# Reading a minibinder's interface with enzyme EIIA, mutant by mutant

The surface our binder covers combines a hydrophobic patch of valine, phenylalanine and leucine with histidines, acidic side chains and exposed loop backbone. It belongs to enzyme EIIA of the trehalose and glucose-specific phosphotransferase system from Lactobacillaceae. The binder has 85 residues and meets it mainly with two helices.

Target sequence: MKKAPAGQLTAPVTGHYLPIEQVTDEVFASKAVGDGFAIVPDEMTNTINAPVDGVVSSIFPTKHAILIKTKQGVEVLIHMGIDTVELQGAPFEMQVEADFKVKAGEPLVTIDWAQLKAADKANTIMVVSSNATFTPAEPLPAAVTTDSVIGQFDLSAE

Starting binder: MRRRRRVDFRRLARAIKETFLGILAQRVLPNPSVEVADAEGGVLVLRYEDEDGEIVEREIDFSEIDRDDYRALFEELRRQFERLR

Structure prediction before any mutation:
């Protein structure tokens, strides 16, 4: 099964799928930042992978979020944890730079989980887009690995 | 019984810092920050450096926007920044 539809998304980390509406941060849950999904990591590994093919268009100065732009023009934000901007980059070590081309499954960043826990920050990983609609895969098990197809983004219709 | 409040502008300012300001810092506005100027009236202040290194303040007024929906507030923010072009 090697056909990947345009906009197909894989889990950025092993853990449990969470609909974006169920994230404990109400701004993300309302989809104000964008449509998408979340994963609650199981913390057995510490690497967050690209969920989609594209180009790294932005790495936030505080390293808690990365923006990838796909060939189709979908803007994908990967946001590590909740309220983690406050940690000033301390838990995050980038594995990529801006303008890098990445493929789904390629490492983006490693996270020191202990630092999130010490700061009382949730570990939820959010994958959202402000210009695309998210459709979950069917079937989509609650427990996922980095090989799991989560769904896809399609550019929002006008 | 606790009534659900309209959008908390302090939470909104944090969300802007977490998502939108990082995008702006890489595109057009070096070193942006956001503060709540009037939580009850719905006014935030964006600060950034211009090309000469001077601090610029811009008020962002959400008083006319439906406060039940963070999406509407983020759309207004995006619209305000289209004008910086």
């Amino acid at each position: 099964m090697k056909k990947a539809p345009a906009g197909q998304l894989t889990a950025p980390v092993t853990g449990h799928y969470l609909p974006i509406e169920q994230v404990t941060d109400e701004v993300f849950a309302s989809k104000a930042v964008g449509d998408g999904f979340a994963i609650v990591p199981d913390e057995m590994t510490n690497t967050i992978n690209a969920p989609v093919d594209g180009v790294v268009s932005s790495i936030f100065p505080t390293k808690h979020a990365i923006l990838i732009k796909t060939k189709q023009g979908v803007e994908v934000l990967i946001h590590m944890g909740i309220d983690t901007v406050e940690l000033q980059g301390a838990p995050f070590e980038m594995q990529v730079e801006a303008d890098f081309k990445v493929k789904a499954g390629e490492p983006l960043v490693t996270i020191d989980w202990a630092q999130l826990k010490a700061a009382d920050k949730a570990n939820t990983i959010m994958v959202v887009s402000s210009n695309a609609t998210f459709t979950p895969a069917e079937p989509l098990p609650a427990a996922v690995t980095t090989d799991s197809v989560i769904g896809q983004f399609d550019l929002s219709a006008e | 019984m606790r009534r659900r409040r309209r959008v908390d502008f302090r939470r909104l300012a944090r969300a802007i810092k977490e998502t939108f300001l990082g995008i702006l810092a890489q595109r057009v506005l070096p070193n942006p920050s956001v503060e709540v100027a009037d939580a009850e009236g719905g006014v935030l202040v964006l600060r950034y450096e211009d090309e000469d290194g001077e601090i610029v303040e811009r008020e962002i007024d959400f008083s006319e926007i439906d406060r039940d929906d963070y999406r509407a507030l983020f759309e207004e923010l995006r619209r305000q920044f289209e004008r910086l072009r």

Every structure and outcome here is a computer prediction, and none has been measured in an experiment. Each mutant is built on the running best and compared with it, beginning with the starting binder.

## 1. Position 15

Changing alanine 15 to isoleucine gives a predicted loss. In the binder's first helix, Ala15 rests against the target's Val27. With isoleucine, the binder can no longer be placed reliably, perhaps because a branched side chain fits this close approach poorly. Alanine stays.

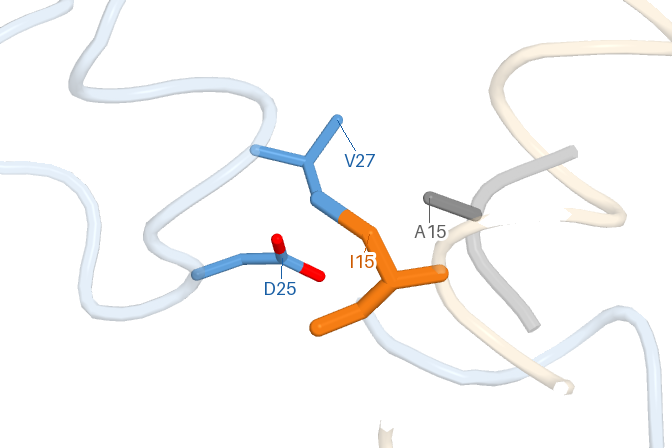
Alanine 15 to isoleucine near the target's Asp25 and Val27, with the old side chain gray, the new one orange and target residues blue. The close-ups each come from a single predicted structure, whose polar contacts are dashed; a bond that most other predictions lack is treated as absent in the text.

## 2. Position 70

Tyrosine 70 to arginine is expected to hurt. From the second helix, Tyr70 hydrogen-bonds to the target's Glu26 and lies against Glu26, Val27 and Ser30. Arginine could in principle pair with that glutamate, but the mutant's placement is uncertain. The flat ring probably matters, and we keep it.

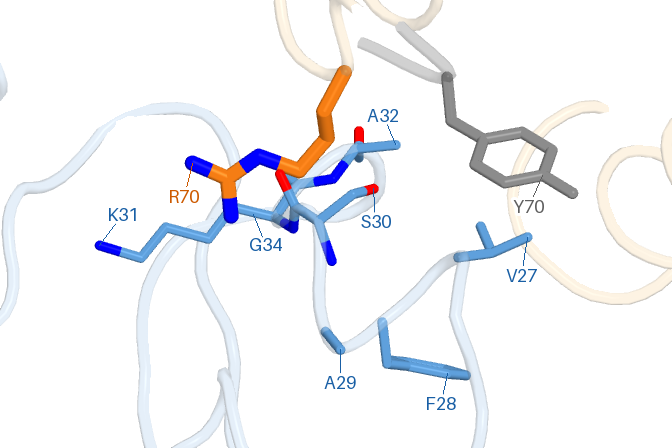
Tyrosine 70 to arginine, overlaid on the earlier pose, beside the target's Val27, Ser30 and Ala32.

## 3. Positions 12 and 23

Leucine 12 to phenylalanine with isoleucine 23 to methionine scores above the running best. Both sit in the first helix. Position 12 has no lasting target contact either way, while Met23 touches the target's Leu67 as isoleucine did. The binder's Phe74 loses contact with the target's Val33. Flexible methionine may fit the hydrophobic surface better, but neither mutation can be credited alone. Both carry forward.

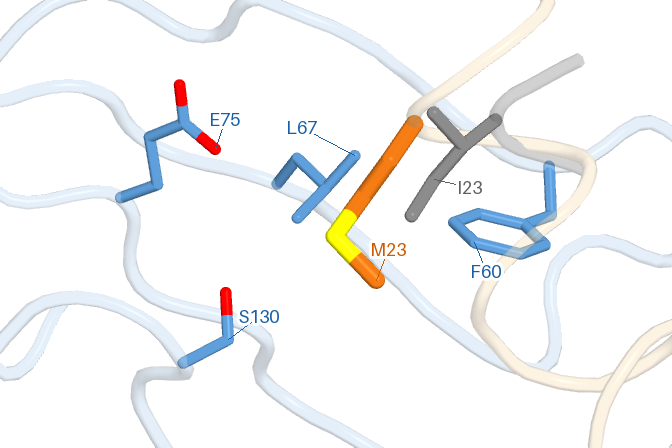
Isoleucine 23 to methionine among the target's Phe60, Leu67, Glu75 and Ser130.

## 4. Positions 57 and 66

The predicted effect of glutamate 57 to arginine plus aspartate 66 to proline is positive. Neither position, one in the third strand and one in a loop, engages the target before or after, and the binder's Arg14 actually loses a salt bridge to the target's Asp83. The contacts don't explain the gain. This becomes the running best.

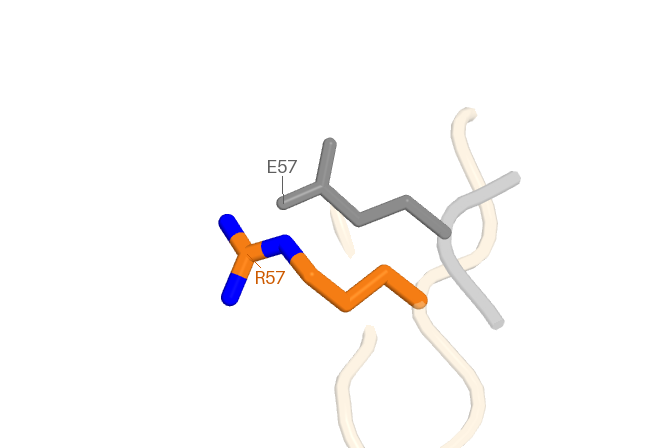
Glutamate 57 to arginine, with no target residue close enough to show.

## 5. Positions 18 and 26

Glutamate 18 to aspartate together with glutamine 26 to methionine scores below the running best. In the first helix, Asp18 keeps a backbone hydrogen bond with the target's His64, contact with Val85, and an awkward closeness to the acidic Asp25 and Asp83. The binder's loop residue 26 still touches the target's Ser58.

Elsewhere, Arg14 regains the target's Asp83 and Phe74 picks up its Val27, so the contacts offer no clear reason for the loss. Both mutations are dropped.

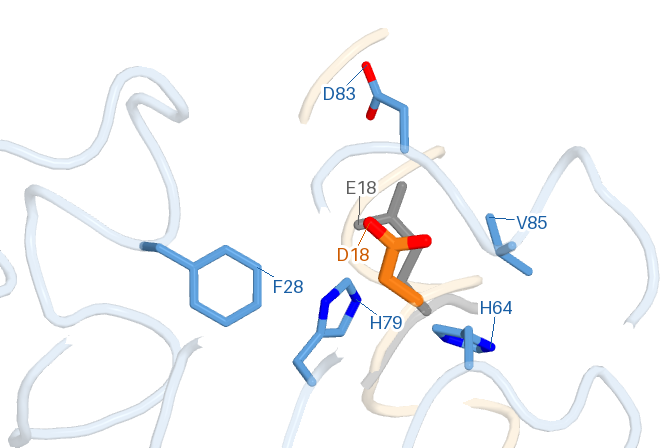
Glutamate 18 to aspartate near the target's His64, His79, Asp83 and Val85.

## 6. Positions 17 and 74

Lysine 17 to leucine with phenylalanine 74 to valine brings a large predicted loss. Lys17, in the first helix, only grazes the target's Phe60, while Phe74, in the second, leans on its Ala32. The mutant has no dependable placement. Shrinking the ring may leave a gap, though the leucine could share the blame. Neither is kept.

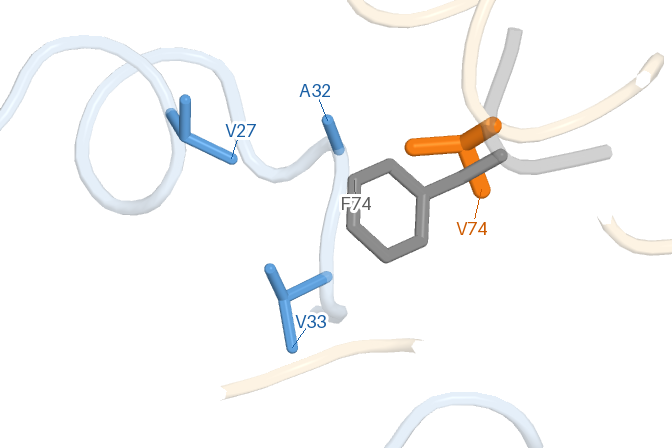
Phenylalanine 74 to valine beside the target's Val27, Ala32 and Val33.

## 7. Positions 71 and 78

Arginine 71 to tyrosine plus arginine 78 to glutamine is expected to hurt badly. Both are in the second helix. Arg71 lies along the target's Ser30, Lys31 and Ala32, whereas tyrosine just brushes Ala32. Arg78 hydrogen-bonds to the backbone of the target's Ala32 and Val33, and glutamine holds no lasting contact. Long, flexible side chains seem suited to this stretch, so both arginines remain.

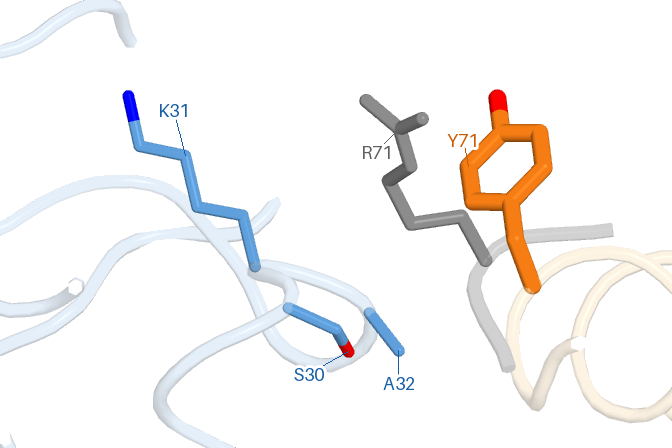
Arginine 71 to tyrosine alongside the target's Ser30, Lys31 and Ala32.

## 8. Position 25

Mutating the binder's alanine 25 to aspartate yields a predicted gain. This loop position stays clear of the target in both forms, but nearby Met23 now also reaches the target's Leu77. The aspartate may act indirectly, by settling the end of the first helix. It joins the running best.

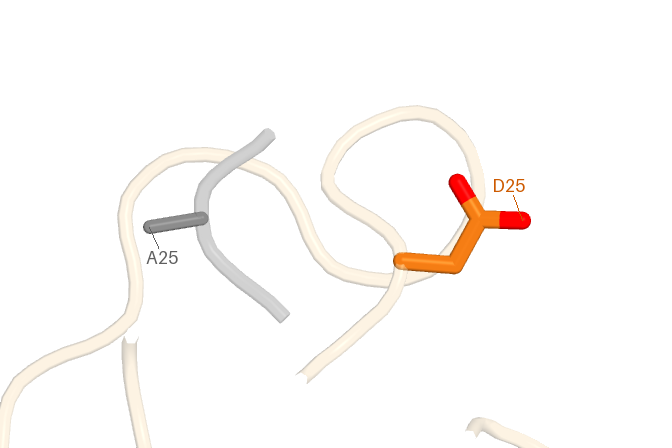
Alanine 25 to aspartate, with the old binder overlaid on the new pose and no target residue close enough to show.

## 9. Position 69

Aspartate 69 to glutamate scores far below the running best. Asp69, in the loop just before the second helix, has no lasting target contact, yet one extra methylene leaves the binder's placement uncertain. The contacts can't account for this. Aspartate often caps the start of a helix, and might do so here. It stays.

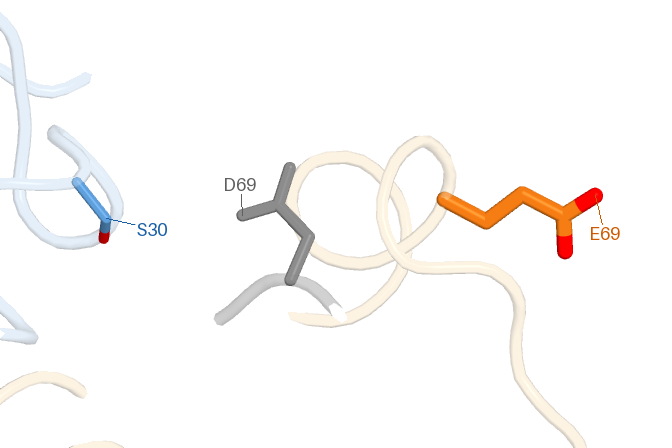
Aspartate 69 to glutamate, overlaid on the earlier pose, near the target's Ser30.

## 10. Position 78

For arginine 78 to glutamine alone, the predicted effect is negative. The hydrogen bond to the backbone of the target's Ala32 disappears, with nothing replacing it. Glutamine can donate hydrogen bonds but is probably too short here. This suggests it contributed to the loss in mutant 7, and Arg78 is retained.

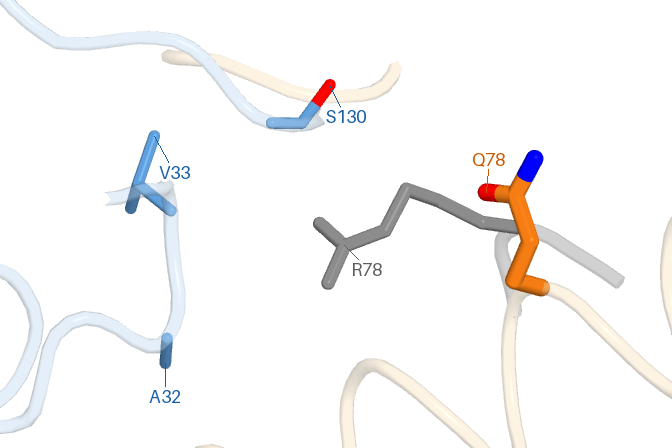
Arginine 78 to glutamine near the target's Ala32, Val33 and Ser130.

## 11. Positions 22 and 23

Glycine 22 to methionine with methionine 23 to leucine produces a large predicted loss. Gly22, in the first helix, makes a backbone hydrogen bond with the target's Ser58. Met22 instead presses against the target's Leu67, Leu77 and Ser130, while Leu23 loses Met23's contacts with those two leucines.

The whole binder shifts: its Leu21 meets the target's Phe60, and its Thr19 leaves the target's Leu77. A side chain at 22 plausibly pushes the helix aside, though the mutations aren't tested separately. Both are discarded.

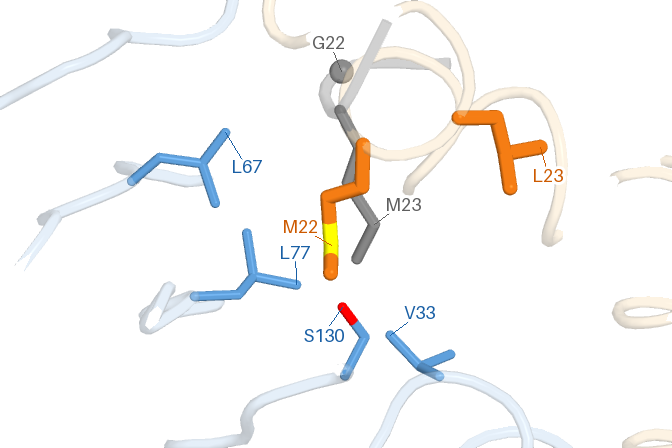
Glycine 22 to methionine and methionine 23 to leucine, with the old binder overlaid on the new pose, near the target's Val33, Leu67, Leu77 and Ser130.

## 12. Position 11

Arginine 11 to asparagine is expected to help. In the first helix, Arg11 forms a salt bridge with the target's Asp25 and touches its Val27. Asn11 trades these for a hydrogen bond to the target's Glu26.

The neighbors rearrange too. The binder's Arg14 now bridges the target's Asp25 and Asp83, while Glu18 gains a hydrogen bond to the target's His79 and no longer crowds Asp25. A smaller, neutral residue seems to let this polar network organize better. This is the new running best.

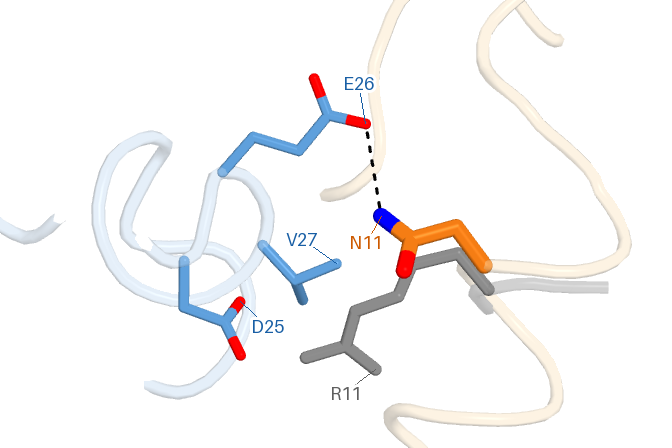
Arginine 11 to asparagine beside the target's Asp25, Glu26 and Val27.

## 13. Positions 17 and 18

Lysine 17 to tryptophan plus glutamate 18 to threonine scores far below the running best. Trp17 makes fuller contact with the target's Val85 than lysine does. Thr18 keeps the His64 backbone bond and the Val85 contact, but loses glutamate's hydrogen bonds to the target's His79 and the backbone of Thr84 and Val85.

The binder's Asn11 and Thr19 also lose the target's Glu26 and Leu77, respectively. The added hydrophobic contact apparently can't compensate, and neither mutation is kept.

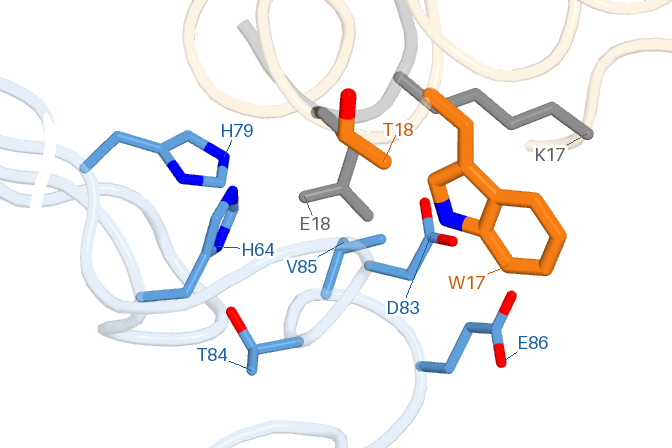
Lysine 17 to tryptophan and glutamate 18 to threonine near the target's His64, His79, Asp83, Thr84 and Val85.

## 14. Positions 18 and 45

Pairing glutamate 18 to threonine with valine 45 to threonine gives a predicted loss. Position 45, in the second strand, is off the interface in both forms. Thr18 again gives up the hydrogen bonds to the target's His79, Thr84 and Val85. These likely outweigh glutamate's repulsion from the target's Asp83, although an effect of Thr45 on the fold can't be excluded. The running best stands.

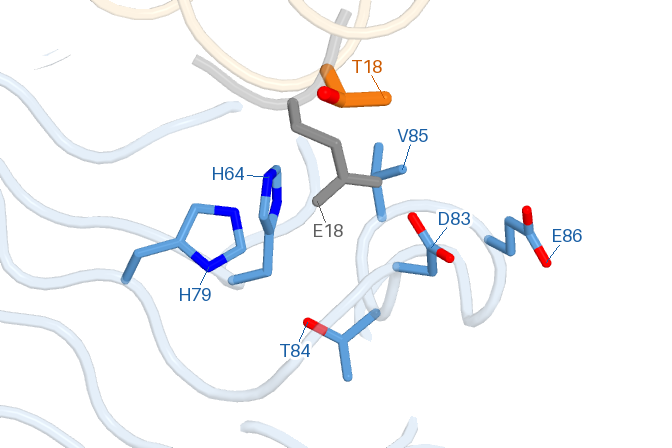
Glutamate 18 to threonine near the target's His64, His79, Asp83, Thr84 and Val85.

## 15. Position 15

Alanine 15 to isoleucine, tried on the current running best, is expected to hurt. This time the binder finds a position, and Ile15 touches the target's Phe28 as well as Val27. More contact need not mean better fit: both attempts suggest this spot prefers something small. Alanine stays.

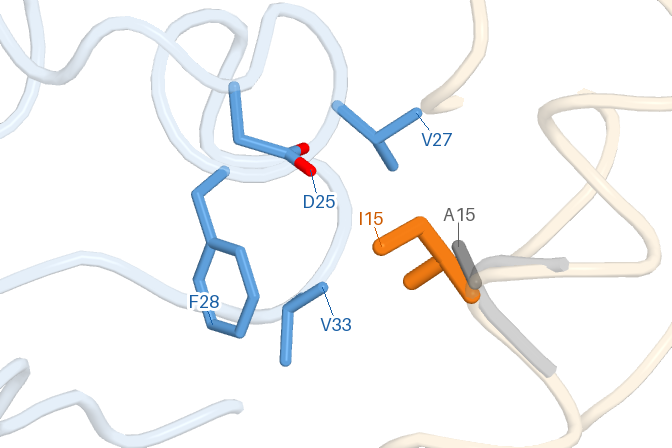
Alanine 15 to isoleucine near the target's Asp25, Val27, Phe28 and Val33.

## The overall best

Mutant 12 is the overall best, scoring far above the starting binder with a confidently predicted interface. It carries Asn11, Phe12, Met23, Asp25, Arg57 and Pro66.

Final binder: MRRRRRVDFRNFARAIKETFLGMLDQRVLPNPSVEVADAEGGVLVLRYEDEDGEIVRREIDFSEIPRDDYRALFEELRRQFERLR

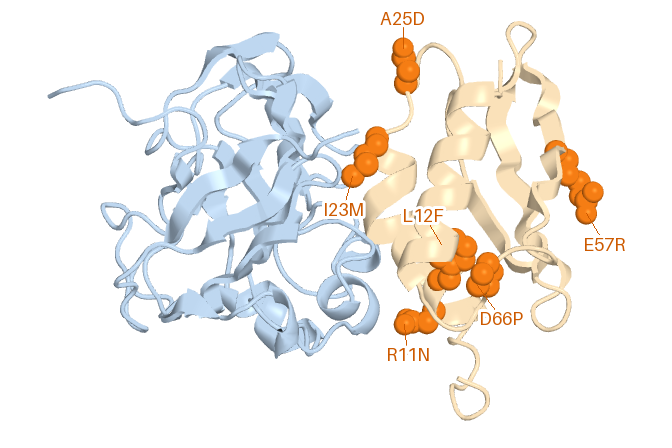
The final complex, with the target pale blue, the binder pale orange and side chains that differ from the start as orange spheres.

## What this target wants

Against the target's hydrophobic patch, the predictions favor a close-fitting first helix: small Ala15 at Val27, Thr19 against Phe28, Val33 and Leu77, flexible Met23 at Leu77, and Gly22 bonding to Ser58. Along the polar edge, they favor neutral Asn11 facing Glu26, positive Arg14 between Asp25 and Asp83, and Glu18 long enough to reach His79 and the Thr84–Val85 backbone.

On the second helix, they favor aromatic Tyr70 and Phe74 around the target's Val27, with long Arg71 and Arg78 following its Ser30–Val33 stretch.

The changes to avoid, by these predictions, are added bulk at binder positions 15 and 22, shorter side chains at 18, 74 and 78, and arginine at 70, though the evidence for 18, 22 and 74 comes only from paired mutations. Positions outside the interface deserve care too, since even glutamate in place of Asp69 brings a large predicted loss.